A histidine sits between small alanines and a pair of glutamates on one helix of this target, an ABM domain-containing protein from Devosia. That helix and its neighbouring loops form the site for a nanobody, which we follow here through a series of mutations. All structures and binding outcomes come from computation, not from measurement.

The target sequence is: MILRQWSARIRTADEARYVAYIEETGAAHYAATDGNLGFQILTSAEADGISTITTLSWWTDLAAVKRFAGEDYQRAQYYPEDDAFLVERTEFVQHHLVRASAMGGVR

The starting nanobody is: QVQLQESGGGLVQAGGSLRLSCAASGRIDSRYAMGWFRKAPGKEREFVAAIFWRSGRTYYADSVKGRFAFSRDNAKNTVYLQMNSLKPEDTAVYYCVAGPLIVFQSGYTGVRQYWGQGTQVTVSS

Residues are numbered sequentially along each chain, without an antibody numbering scheme. At the start, the binder's CDR1 touches target Glu23, Ala32 and Phe39, while CDR2 makes polar contacts with Glu23, Glu24 and Glu81. CDR3 lies against the histidine, His29, and the nearby alanines, and reaches Asp34 and Arg67. Each variant is built on and compared with the best design so far, the template.

The complex formed with the binder bearing Gly110→Asp is likely tighter than with the starting design. Glycine at this CDR3 position has no lasting contact, whereas aspartate brushes target Thr33 and Arg67. A negative charge near an arginine may help, though no salt bridge appears. This variant becomes the template.

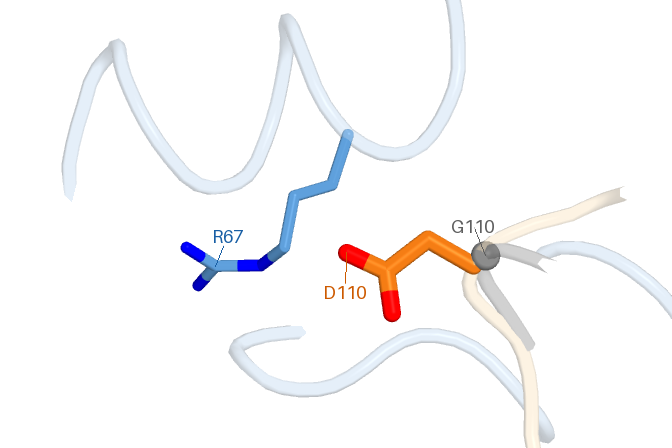
Gly110→Asp beside target Arg67, with the old residue in gray, the new one in orange and the target in blue. Dashes in these pictures mark polar contacts in a single prediction; some don't hold up in repeat predictions, and the text doesn't count them.

Against the target, Arg112→Tyr makes for a far worse predicted binder. In CDR3, Arg112 forms a salt bridge with target Asp34, rests on Ala32, and hydrogen-bonds to the backbone of Ala31 and Ala32. With tyrosine, the binder has no reliable placement at all. A neutral ring probably cannot replace a long, charged side chain rich in hydrogen-bond donors.

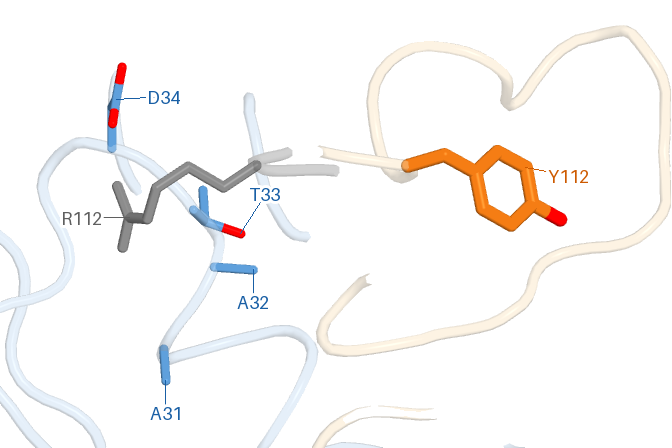
Arg112→Tyr laid onto the earlier pose, near target Ala31, Ala32, Thr33 and Asp34.

Next comes Tyr108→Trp, and predicted binding is essentially unaffected by it. In this template, the CDR3 tyrosine holds no consistent contact. Tryptophan spreads across target His29, Phe68, Ala69 and Gly70 and hydrogen-bonds to the Arg67 backbone. The added contacts bring no clear gain, for reasons they don't reveal, and the template keeps its tyrosine.

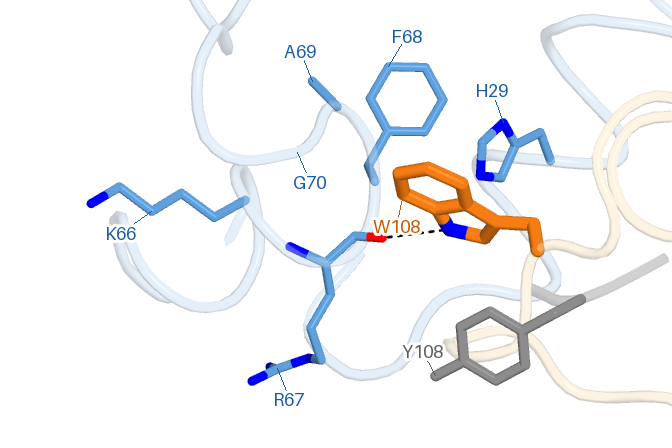
Tyr108→Trp with target His29 and the stretch from Lys66 to Gly70.

With Asp110→Thr + Arg112→Met, the complex is likely much looser than with the template. The variant gives up both the acid near target Arg67 and the charge that pairs with Asp34, and it finds no convincing position on the target. Methionine is long and flexible but lacks arginine's polar tip. That loss is the likelier cause, although the two mutations aren't separated here.

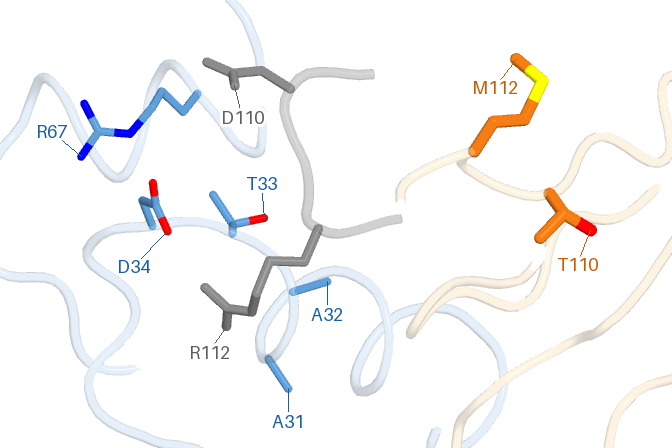
Asp110→Thr + Arg112→Met laid onto the earlier pose, with target Ala31 to Asp34 and Arg67.

Ser106→Asp + Asp110→Gly makes for a worse binder in the model. Neither serine nor aspartate at CDR3 position 106 keeps hold of the target, and glycine at 110 loses the light touch on Thr33 and Arg67. The result fits the idea that the acid helps through its location, though Asp106 could carry a cost of its own.

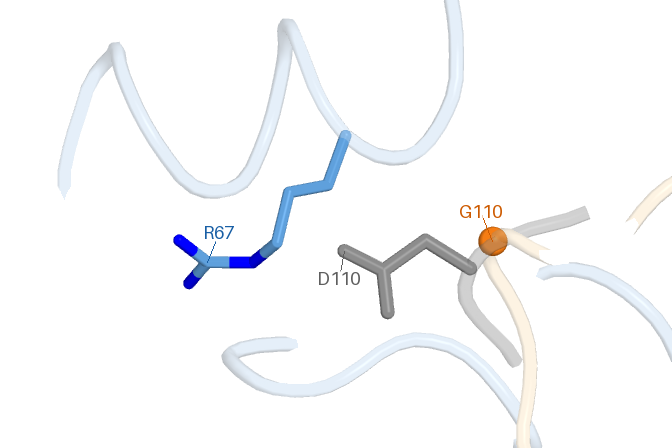
Asp110→Gly next to target Arg67.

The following variant carries Phe52→Met + Gln105→Leu, and predicted binding is enhanced. In CDR2, methionine leans on target Glu24 as phenylalanine did. In CDR3, leucine keeps glutamine's contact with Tyr79 and adds Pro80, two rings that suit a nonpolar side chain. Binder Arg57 also settles against Glu81, and Tyr108 against His29. Either mutation could be responsible, and both enter the template.

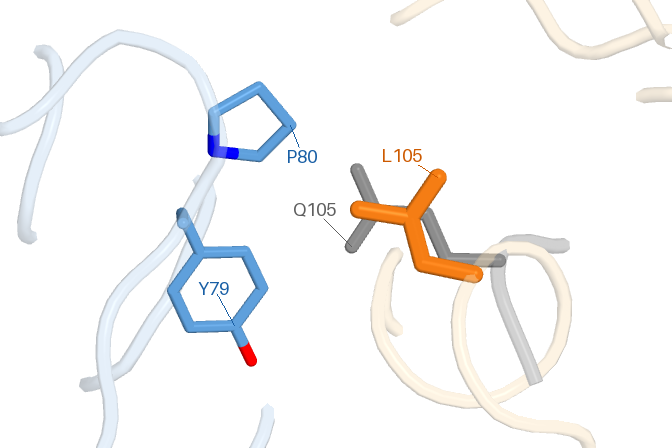
Gln105→Leu against target Tyr79 and Pro80.

The complex with Ser55→Arg + Tyr59→Ile is likely far looser than the template's. Both CDR2 residues had been bonding to target glutamates: Ser55 to Glu24 through side-chain and backbone hydrogen bonds, and Tyr59 to Glu81, which it also lies against. The variant cannot be placed with confidence. Losing both hydroxyls plausibly costs more than an extra positive charge can repay.

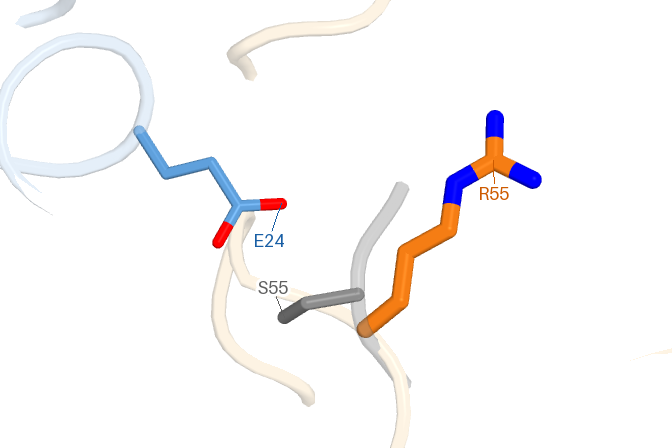
Ser55→Arg laid onto the earlier pose beside target Glu24.

Ser55→Tyr + Ile102→Val makes for a much worse predicted binder. Tyrosine still touches target Glu24 but makes none of serine's hydrogen bonds, perhaps because its hydroxyl sits much farther from the backbone. Valine in CDR3 retains isoleucine's contacts with His29 and Tyr79. Elsewhere, binder Leu105 slips off Tyr79, while Arg31 gains Ala28 and Tyr108 bonds to the Lys66 backbone. Either the lost bonds or the smaller side chain at 102 could contribute.

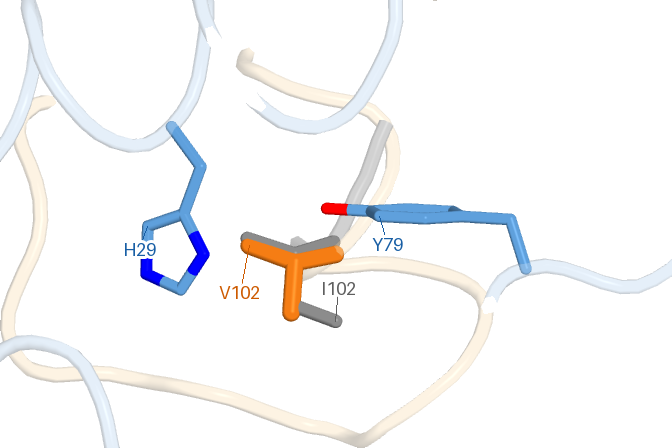
Ile102→Val with target His29 and Tyr79.

With Arg54→Gly + Ser55→Arg, modelled binding is sharply diminished. Arg54 had formed a salt bridge with target Glu23, while glycine only grazes Glu24. The new Arg55 lies against Ala20 and Glu24 and keeps the backbone hydrogen bond, but loses serine's side-chain bond and forms no salt bridge. The net charge of CDR2 is unchanged, which suggests that these glutamates need precisely placed partners.

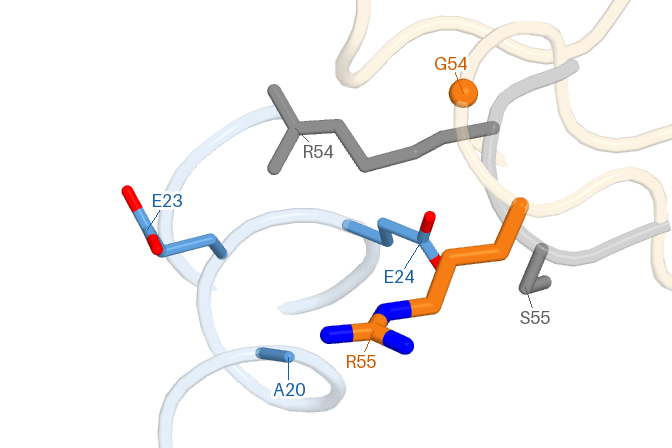
Arg54→Gly + Ser55→Arg near target Ala20, Glu23 and Glu24.

The binder bearing Pro100→Thr likely forms a looser complex than the template does. This CDR3 proline sits on target Ala28 and Ala32. Threonine keeps Ala28 but trades Ala32 for His29; meanwhile binder Arg31 picks up Ala28 and Leu105 loses Tyr79. Proline's nonpolar ring suits an alanine surface, and its rigidity may hold the rest of the loop in place.

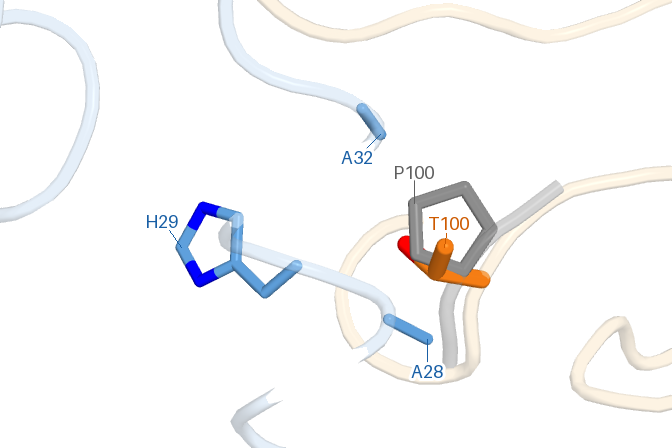
Pro100→Thr with target Ala28, His29 and Ala32.

Arg54→Leu + Tyr108→Ile is expected to make a worse binder. Leu54 has a backbone hydrogen bond to target Glu24 but cannot continue the salt bridge with Glu23. In the current template, Tyr108 rests on His29 and bonds to the Phe68 backbone, whereas isoleucine only skims His29 and Arg67. Both positions lose a polar side-chain interaction, and either loss could matter.

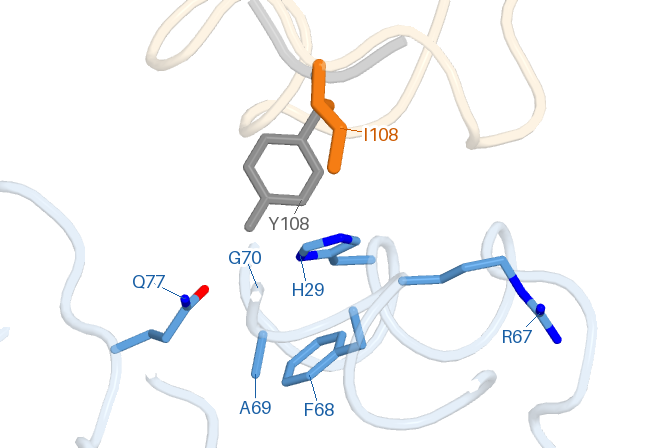
Tyr108→Ile with target His29, Arg67 to Gly70, and Gln77.

Tyr108→Trp is now tried on the template containing Met52 and Leu105, and predicted binding is enhanced by it. In place of tyrosine's His29 contact and bond to the Phe68 backbone, tryptophan covers target His29, Phe68, Ala69 and Gly70 and hydrogen-bonds to both His29 and the Arg67 backbone. The His29 bond was absent when this mutation made no difference earlier. The intervening changes may position the broad ring better, a reminder that a mutation's value depends on its background. Trp108 joins the template.

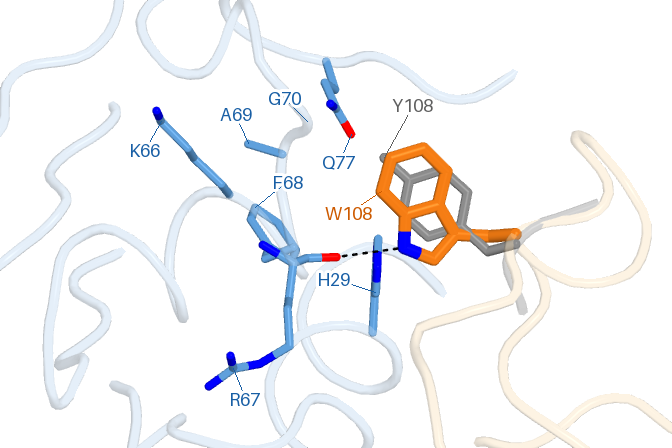
Tyr108→Trp with target His29, Lys66 to Gly70, and Gln77.

The complex with Ile102→Met + Arg112→Asp is likely much looser than the template's. No dependable binding position emerges. Ile102 had been seated against target His29 and Tyr79, and aspartate at 112 would present a negative charge to Asp34, formerly the arginine's partner. Repulsion is a reasonable suspect, so this variant says little about methionine at 102.

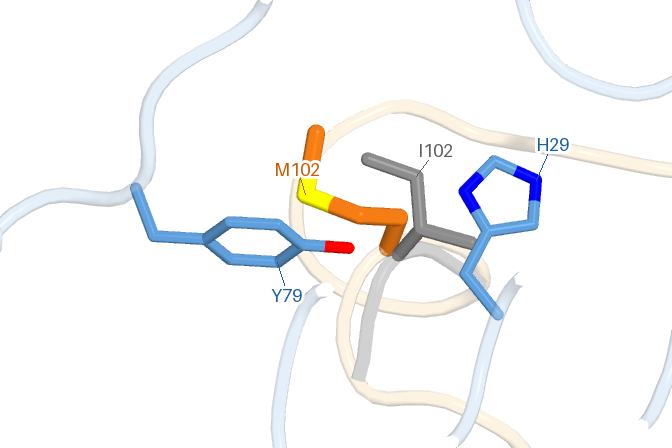
Ile102→Met laid onto the earlier pose, with target His29 and Tyr79.

Arg31→Leu + Asp110→Pro makes for a worse predicted binder. In CDR1, leucine keeps the contact with target Glu23 and adds Glu24, but offers these acids no positive charge. Proline only grazes Arg67, against which Asp110 had settled. Binder Tyr59 gains Pro80 and Val111 gains Thr33, yet Trp108 loses its hold on His29 and its bond to the Arg67 backbone. Proline may be reshaping CDR3, though its effect isn't isolated.

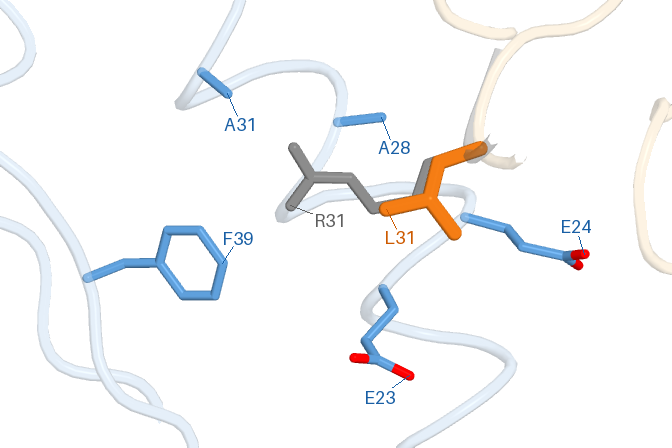
Arg31→Leu with target Glu23, Glu24, Ala28, Ala31 and Phe39.

Here Arg112→Ile is examined alone, and modelled binding is greatly diminished by it. Again the binder finds no trustworthy placement. Isoleucine could in principle rest on target Ala32, but its side chain can neither bond to the Ala31 backbone nor pair with Asp34. Nonpolar bulk appears insufficient at this end of the helix.

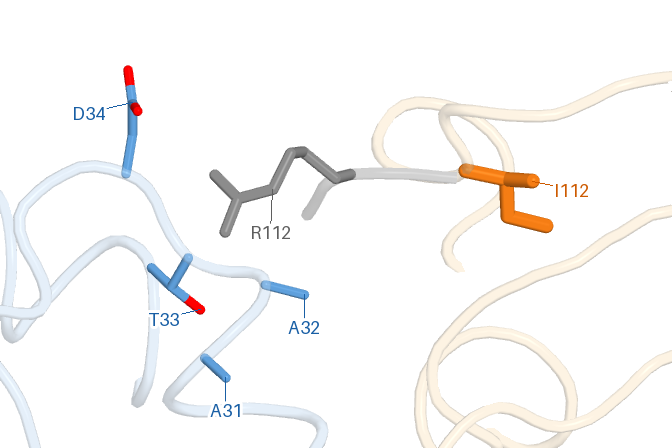
Arg112→Ile laid onto the earlier pose, with target Ala31 to Asp34.

The binder bearing Met52→Tyr likely forms a far looser complex than the template does. Tyrosine still lies on target Glu24, but its surroundings shift. Binder Ser55 loses its backbone bond to Glu24, Leu101 leaves Tyr79, Arg31 moves from Glu23 to Ala28 and Phe39, and Tyr59 gains a bond to Glu24. Phenylalanine was accommodated here in earlier templates, so the trouble may be the added hydroxyl, or a rigid ring in the now altered interface.

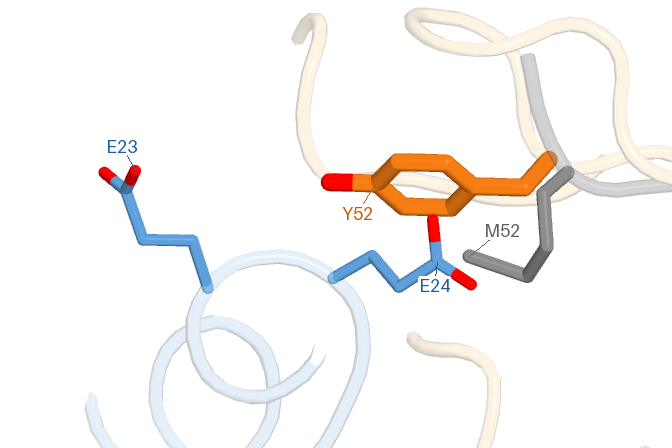
Met52→Tyr beside target Glu23 and Glu24.

Tyr32→Trp + Trp53→Leu makes for a better predicted binder. In CDR1, Tyr32 only brushed target Ala32, and tryptophan brushes Ala28 as well. Position 53 in CDR2 has no sustained target contact with either side chain. These small differences hardly explain the gain, but binder Pro100 and Val111 both come to rest on His29, hinting at an indirect adjustment of CDR3. Both mutations are kept.

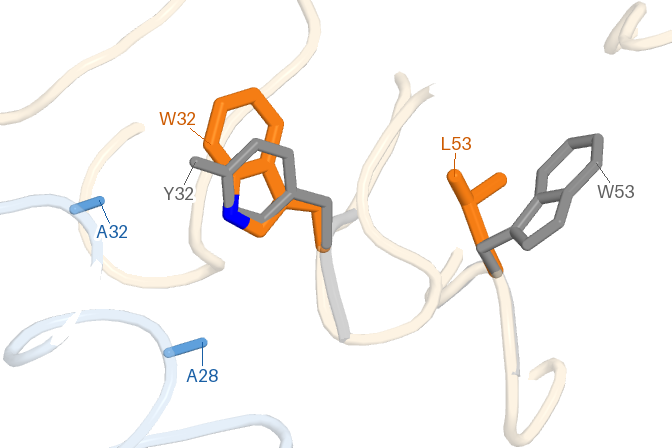
Tyr32→Trp + Trp53→Leu, with target Ala28 and Ala32.

That variant is the best design overall, with a confidently modelled interface and far better predicted binding than the start. It carries Tyr32→Trp + Phe52→Met + Trp53→Leu + Gln105→Leu + Tyr108→Trp + Gly110→Asp.

Its sequence is: QVQLQESGGGLVQAGGSLRLSCAASGRIDSRWAMGWFRKAPGKEREFVAAIMLRSGRTYYADSVKGRFAFSRDNAKNTVYLQMNSLKPEDTAVYYCVAGPLIVFLSGWTDVRQYWGQGTQVTVSS

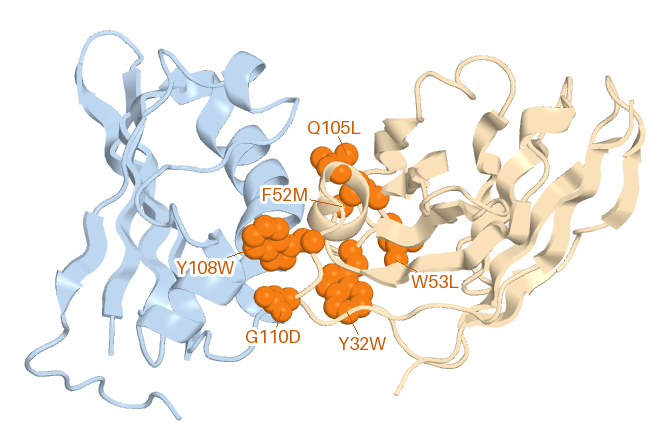
The final complex, with the target in pale blue, the binder in pale orange and the side chains that differ from the start as orange spheres.

For this target, the predictions favor a largely nonpolar CDR3 bordered by well-placed polar groups. Binder Pro100, Ile102 and Val111 cover the helix around target Ala28, His29 and Ala32, while Leu101, Ile102 and Leu105 meet Tyr79, with Leu105 reaching Pro80. In this setting, position 108 does best as tryptophan, spanning His29 and the stretch from Arg67 to Gly70, with an aspartate at 110 beside Arg67.

Arginine at binder position 112 has the strongest support, since every variant replacing it loses a reliable placement. Its salt bridge to Asp34 is not evident in the final model, where it holds Ala32, so that charge pair may not be the whole explanation. The target's glutamates appear to want arginines and hydroxyls: Arg31 and Arg54 at Glu23, a small Ser55 at Glu24, and Arg57 and Tyr59 at Glu81, although these preferences rest on paired mutations or on contacts alone. The predictions argue against tyrosine at 52, where flexible methionine serves, against threonine in place of Pro100, and against trading CDR2's hydrogen bonds and salt bridges for bulk or relocated charge.